# Substitutions in a minibinder for an L,D-transpeptidase

The target is an L,D-transpeptidase from Clostridia bacterium.

Target sequence: MSRVVIQLSKAQLRIEKEDGTSLVFPVGVGRPDSPTRTGTFEIIGKETGVKRSAGTRTIYISMYGKICGIFGTAQARAVGRPTTRGCIAMLNKDIEVIYDMVDVGDMVEIIP

Starting binder: SPEEEEEEEELRRLEREYQELLRRIIREWIEQNGEEAGGDGKGEFDFFEIEMTEEQEQRLRRMRAEIKRLRRERRRRERAAQQ

Folding the sequences together gives this model.
Amino acid sequence: MSRVVIQLSKAQLRIEKEDGTSLVFPVGVGRPDSPTRTGTFEIIGKETGVKRSAGTRTIYISMYGKICGIFGTAQARAVGRPTTRGCIAMLNKDIEVIYDMVDVGDMVEIIP
Amino acid sequence: SPEEEEEEEELRRLEREYQELLRRIIREWIEQNGEEAGGDGKGEFDFFEIEMTEEQEQRLRRMRAEIKRLRRERRRRERAAQQ
Repeated sequence: MSRVVIQLSKAQLRIEKEDGTSLVFPVGVGRPDSPTRTGTFEIIGKETGVKRSAGTRTIYISMYGKICGIFGTAQARAVGRPTTRGCIAMLNKDIEVIYDMVDVGDMVEIIP
Repeated sequence: SPEEEEEEEELRRLEREYQELLRRIIREWIEQNGEEAGGDGKGEFDFFEIEMTEEQEQRLRRMRAEIKRLRRERRRRERAAQQ
């Protein structure tokens, strides 16, 4: 079971395996006028081949009765910065790595 | 064993039903709100939240709990079979 922590102030996602190995990726986080919610949230779905965008993977997260996600993107300017309306953007190559490391029911911690 | 096969078939069926329900909730919300959701013109940068009703959230949560239960039982059987 992998542990996922998103740190909004750094615009980074860290994923930690049980063996102590960790990976860090840049992510797009919510803009100041539409900030990403903090807390610990459950992964509720995973999907490949998203029709309406160039994203290759999506990981859905339940946040206070809403669905948000970590969404793949082909646009490098979308990550490492507060660019989104609240959900998380991740380069396609990066989300493809973490997609296979998480399952429905795993938790994602989002901290300032 | 036939009992193990039945439980695995039920797990796959429930996983398919769960995924289908989740996709439907997302699709229906986008169909009802898609113009407003994409209205600021930022395209792919507009990754936004999708609202669920309390009933939808509870239904998904109950299905996830059952899937987790069946997966735990599968793991128990697999460990026992290695002895």

All structures here are computed, and every verdict on binding comes from a prediction, not a measurement.

## D40E

Q: What does lengthening an acidic side chain in the binder's loop do?

A: With D40E, computed binding stays level. Neither residue makes steady contact with the target, and the starting design remains the parent, the best design so far.

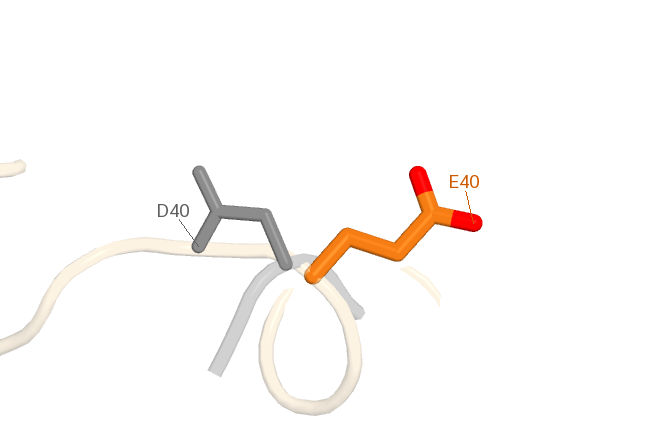
D40E, with no target residue close enough to draw; close-ups show old side chains in gray, new ones in orange and target residues in blue. Each close-up shows one of several predicted models, with close polar atoms joined by dashes; only those that persist from model to model count as bonds in the text.

## R64H and K68S

Q: What happens when the binder's second helix trades basic residues for histidine and serine?

A: R64H with K68S leaves computed binding about the same, and the parent stays. Both salt bridges to target E42 go, along with packing on target I44 and V104. H64 hydrogen-bonds to E42, and binder L22 and M52 gain packing, which may compensate.

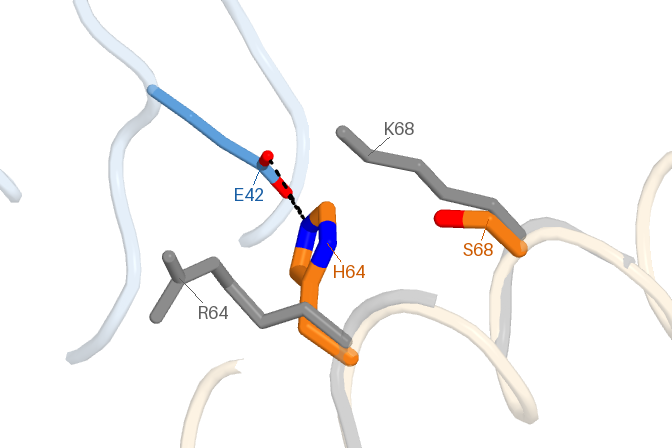
R64H and K68S with target E42.

## F48I

Q: How does a branched side chain compare with a ring at loop position 48?

A: F48I makes little difference to computed binding and is not kept. Isoleucine packs on target R85 as phenylalanine does, suggesting that this contact needs no ring.

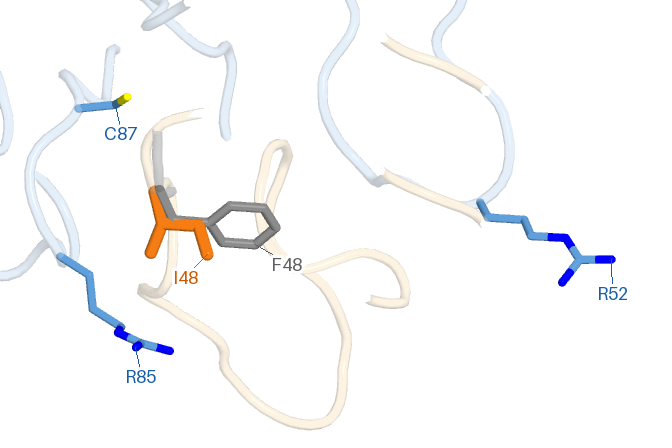
F48I with target R52, R85 and C87.

## Y18V and D46P

Q: What follows from valine in the first helix and proline in the loop?

A: Y18V with D46P is predicted to destabilize the complex, so the parent stands. Y18 packs on target I44 and hydrogen-bonds to its backbone, while D46 forms a salt bridge with target R85. Neither replacement holds a steady contact, and either could be responsible.

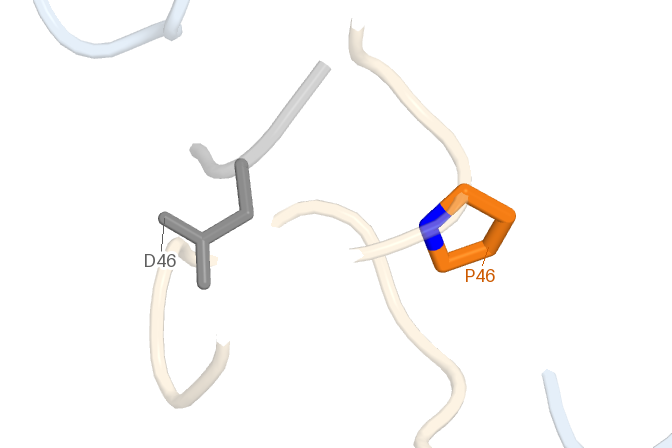
D46P, with no target residue in drawing range.

## Q19M

Q: How does methionine fare in place of a first-helix glutamine?

A: Computed binding goes up with Q19M, and this candidate becomes the parent. The contacts do not explain why. A hydrogen bond to the backbone of target K46 gives way to light contact with target G45, K46 and E47, and binder D46 loses its salt bridge.

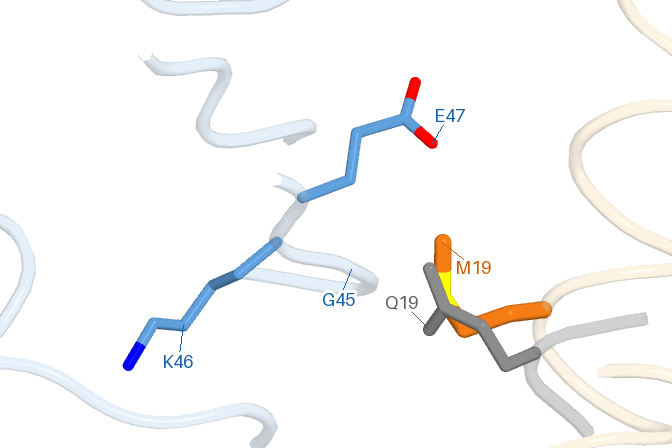
Q19M with target G45, K46 and E47.

## F47L and R64K

Q: What comes of leucine at loop position 47 and lysine at helix position 64?

A: Together, F47L and R64K send computed binding down and are dropped. F47 packs on target S53, F71, T84 and A89, whereas leucine keeps only F71. K64 retains the salt bridge to target E42 but loses target I44 and V104. This candidate cannot separate their effects.

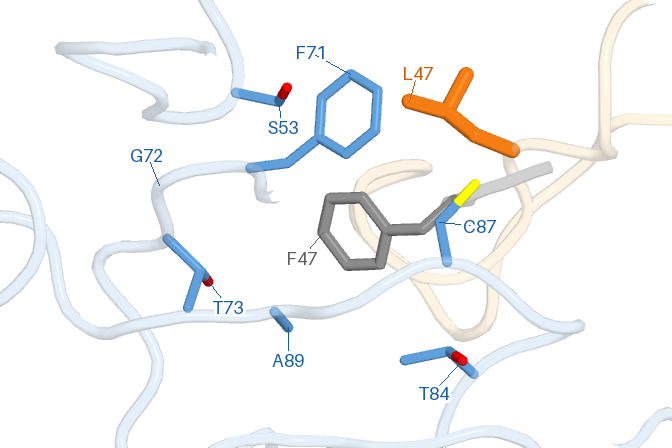
F47L with target residues including S53, F71, T84 and A89.

## F45M

Q: What if loop position 45 carries a flexible chain instead of a ring?

A: F45M is predicted to leave stability about the same and is set aside. Methionine loses the ring's packing on target A78, which appears to contribute little.

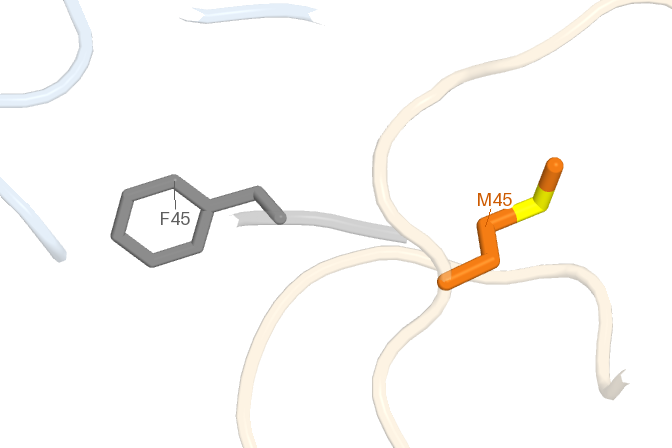
F45M, with no target residue near enough to show.

## E49P

Q: How does the binder's loop respond to proline at position 49?

A: E49P is predicted to stabilize the complex and joins the parent. Proline gives up a salt bridge to target R37, keeps the packing on target K66 and C68, and adds target C87. Binder F47 also gains a backbone hydrogen bond with target R85. Proline restricts the backbone and may hold the loop in a shape that fits.

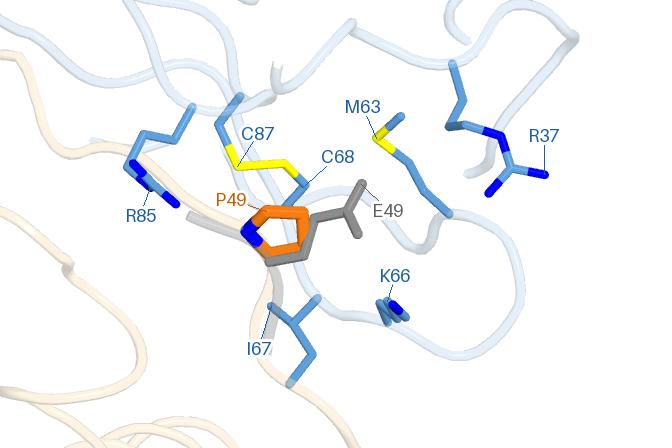
E49P with target residues including R37, K66, C68 and C87.

## E15Y and Y18N

Q: What happens when the first helix gains a tyrosine at 15 and swaps one for asparagine at 18?

A: E15Y with Y18N raises computed binding, and both are carried forward. Where E15 has no steady contact, Y15 hydrogen-bonds to target D103 and packs on it and V104. N18 keeps the hydrogen bond to target I44's backbone, though not the packing. Binder M19 and I25 gain packing too. The broader contact may explain the gain, but neither substitution is tested alone.

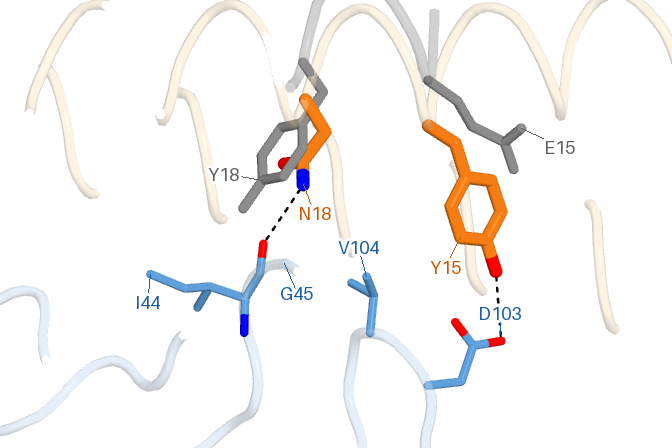
E15Y and Y18N with target I44, G45, D103 and V104.

## L22K

Q: What is the effect of lysine at first-helix position 22?

A: Computed binding falls sharply with L22K, and the candidate is discarded. Leucine rests on target I44, Y60 and I67, while the lysine version cannot be placed reliably on the target. Burying a charge against this hydrophobic patch is the likely cost.

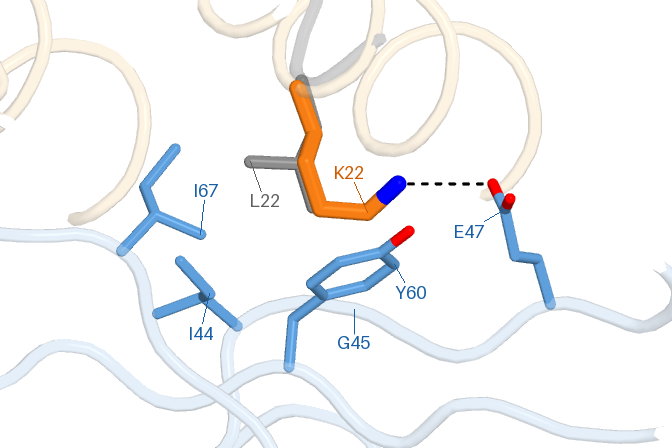
L22K with target I44, G45, E47, Y60 and I67.

## A37V

Q: How does extra bulk at first-helix position 37 play out?

A: A37V hardly moves computed binding and is not adopted. Alanine has no steady contact, and valine only brushes target R52.

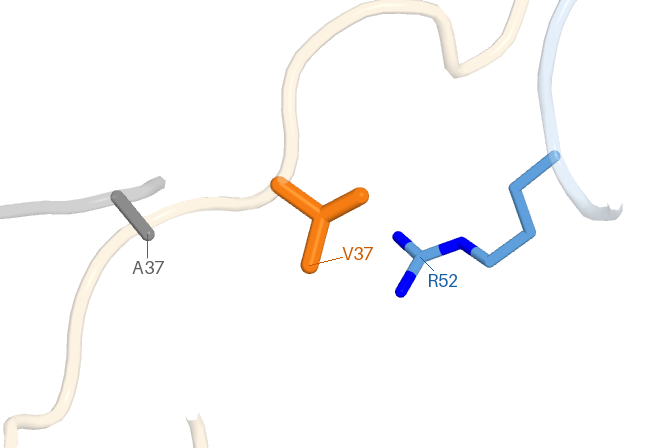
A37V with target R52.

## E51T

Q: What does removing the charge at loop position 51 do?

A: Computed binding holds steady with E51T, and the parent stays. Threonine loses the salt bridge to target K66 and merely grazes it and G65. Water may compete with that charge pair, limiting its worth.

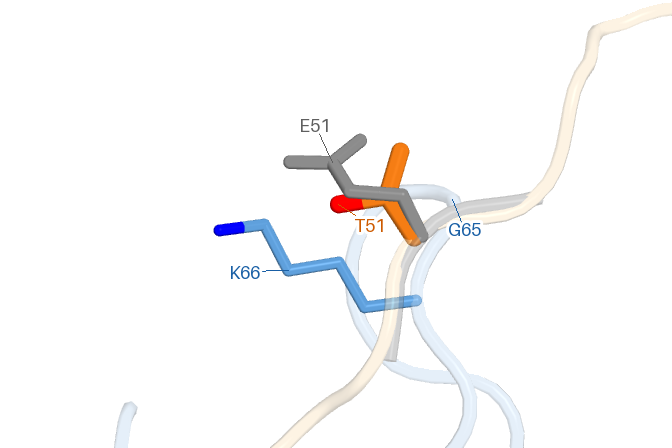
E51T with target G65 and K66.

## F47G and F48M

Q: What happens when neighboring loop phenylalanines become glycine and methionine?

A: F47G with F48M has no clear effect on predicted stability and is not kept. G47 loses the packing on target F71, T84 and A89 but retains backbone hydrogen bonds with target G86 and C87. M48 still packs on target R85. Since the ring at 47 can go here, its loss alone may not explain the F47L and R64K result.

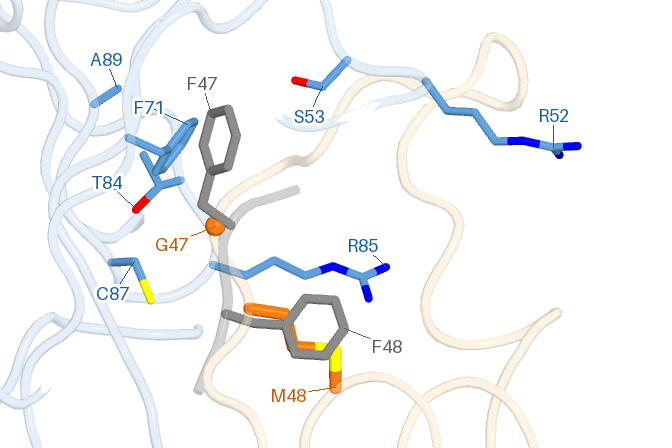
F47G and F48M with target residues including F71, T84, R85 and A89.

## F48M

Q: What does methionine at 48 do by itself?

A: F48M alone leaves computed binding level and the parent in place. Like phenylalanine and isoleucine, methionine packs on target R85.

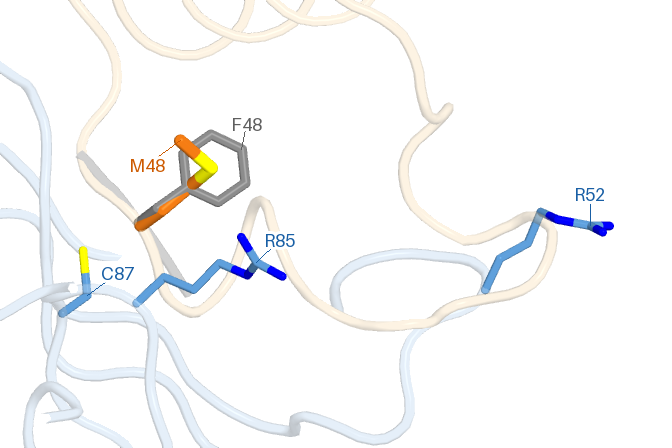
F48M with target R52, R85 and C87.

## D46L

Q: How does leucine compare with aspartate at loop position 46?

A: D46L neither raises nor lowers computed binding appreciably and is passed over. In this parent, aspartate only skims target R52 and R85, so leucine's lack of contact probably sacrifices little.

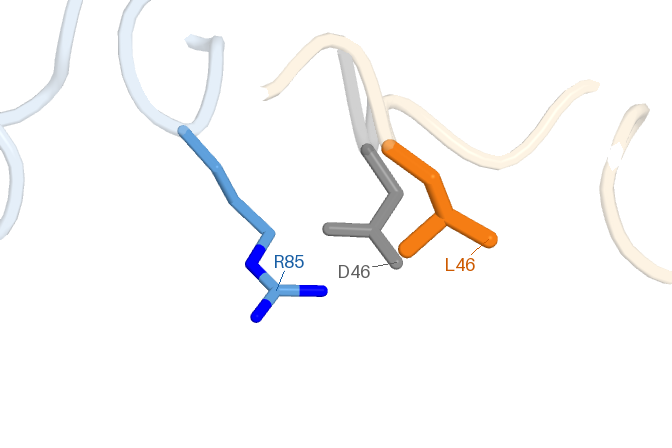
D46L with target R85.

## E7K and F47G

Q: What results from a first-helix charge reversal paired with glycine at 47?

A: With E7K and F47G, predicted stability is much the same, so the parent stays. Position 7 has no steady contact either way. G47 loses both packing and backbone hydrogen bonds, and binder P49 slips off target C87. The contacts do not explain why this is tolerated.

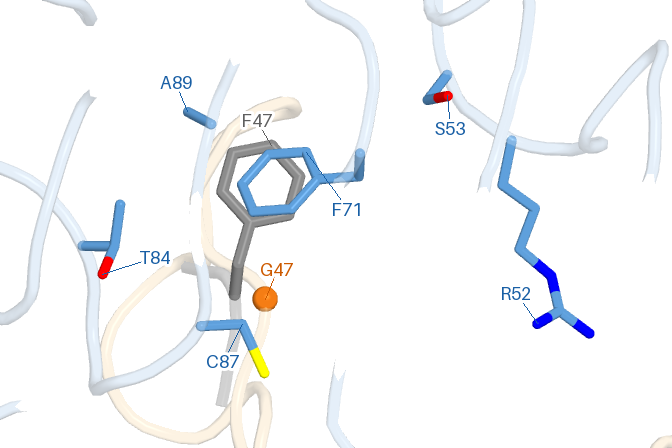
F47G with target residues including F71, T84, C87 and A89.

## I30Y and A37V

Q: What do larger side chains late in the first helix do?

A: I30Y with A37V brings no real shift in computed binding, and neither is kept. Both positions lack steady target contact before and after.

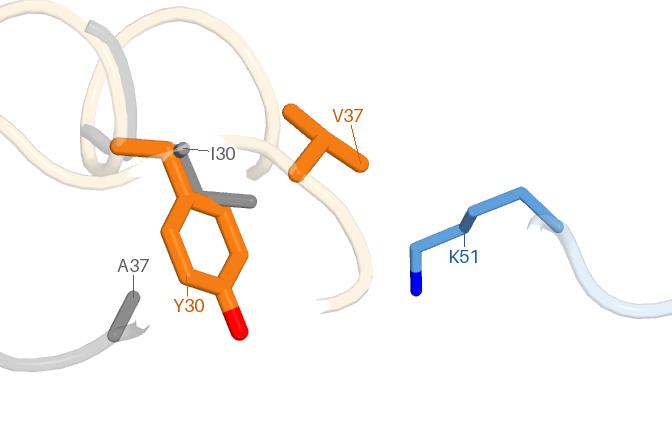
I30Y and A37V with target K51.

## A65E

Q: How does an added acid on the second helix fare?

A: A65E is about neutral for computed binding and is left out. Neither alanine nor glutamate engages the target steadily.

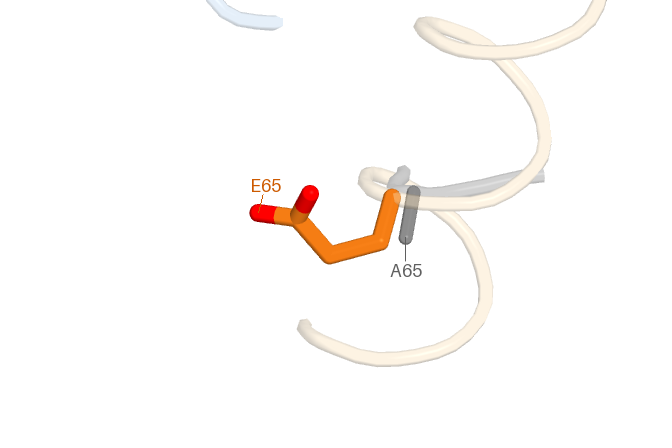
A65E, with no target residue close enough to draw.

## I25T

Q: What if first-helix position 25 becomes smaller and more polar?

A: I25T leaves computed binding essentially unchanged, and the parent stands. Threonine, branched like isoleucine, still packs on target I67.

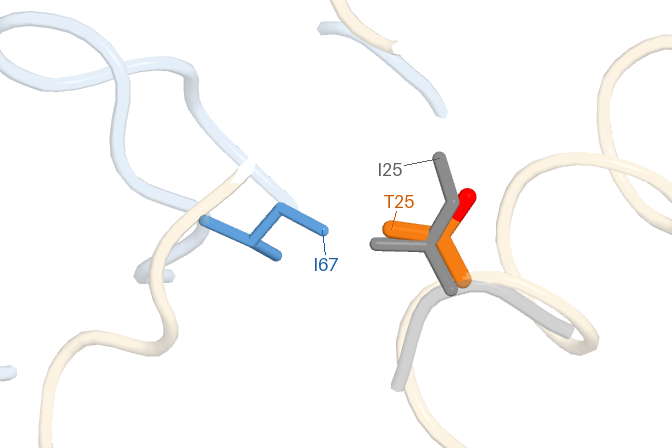
I25T with target I67.

## The final design

The best design carries E15Y, Y18N, Q19M and E49P. Its computed binding is far above the starting design's, and its interface is predicted with confidence.

Final binder: SPEEEEEEEELRRLYRENMELLRRIIREWIEQNGEEAGGDGKGEFDFFPIEMTEEQEQRLRRMRAEIKRLRRERRRRERAAQQ

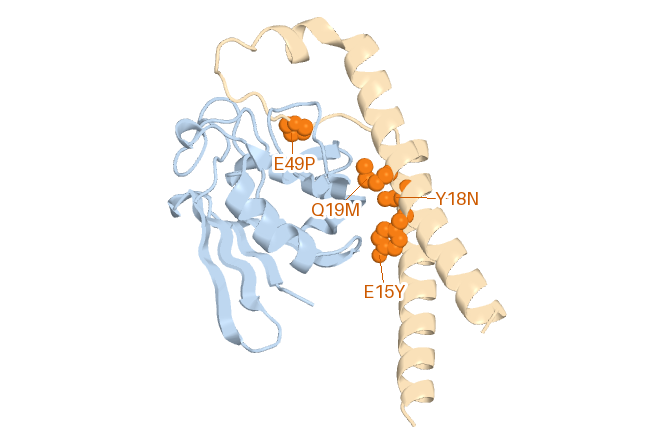
The final complex, with the target pale blue, the binder pale orange and the changed side chains as orange spheres.

## What this target wants

The predictions favor a hydrophobic helix face against target I44, Y60 and I67, with leucine at binder position 22. Beside it, they favor methionine at 19, which ends up packing on target G45, K46, E47 and Y60. They also favor Y15 and N18 as a pair, offering hydrogen bonds to target D103 and the backbone of I44.

In the binder's loop, the predictions favor proline at 49. Around it, binder F47, I50 and M52 hydrogen-bond, backbone to backbone, with target R85 to C87, I67 and G65, respectively. Position 48 accepts each hydrophobic side chain tried, and the side chains at 45, 46, 47 and 51 can be changed at little predicted cost.

Binder R64 and K68 pair with target E42, and binder R71 with target D103, although the salt bridges to E42 appear replaceable. Substitutions away from the interface bring no predicted gain. The predictions argue against Y18V with D46P, against F47L with R64K and, most strongly, against lysine at 22.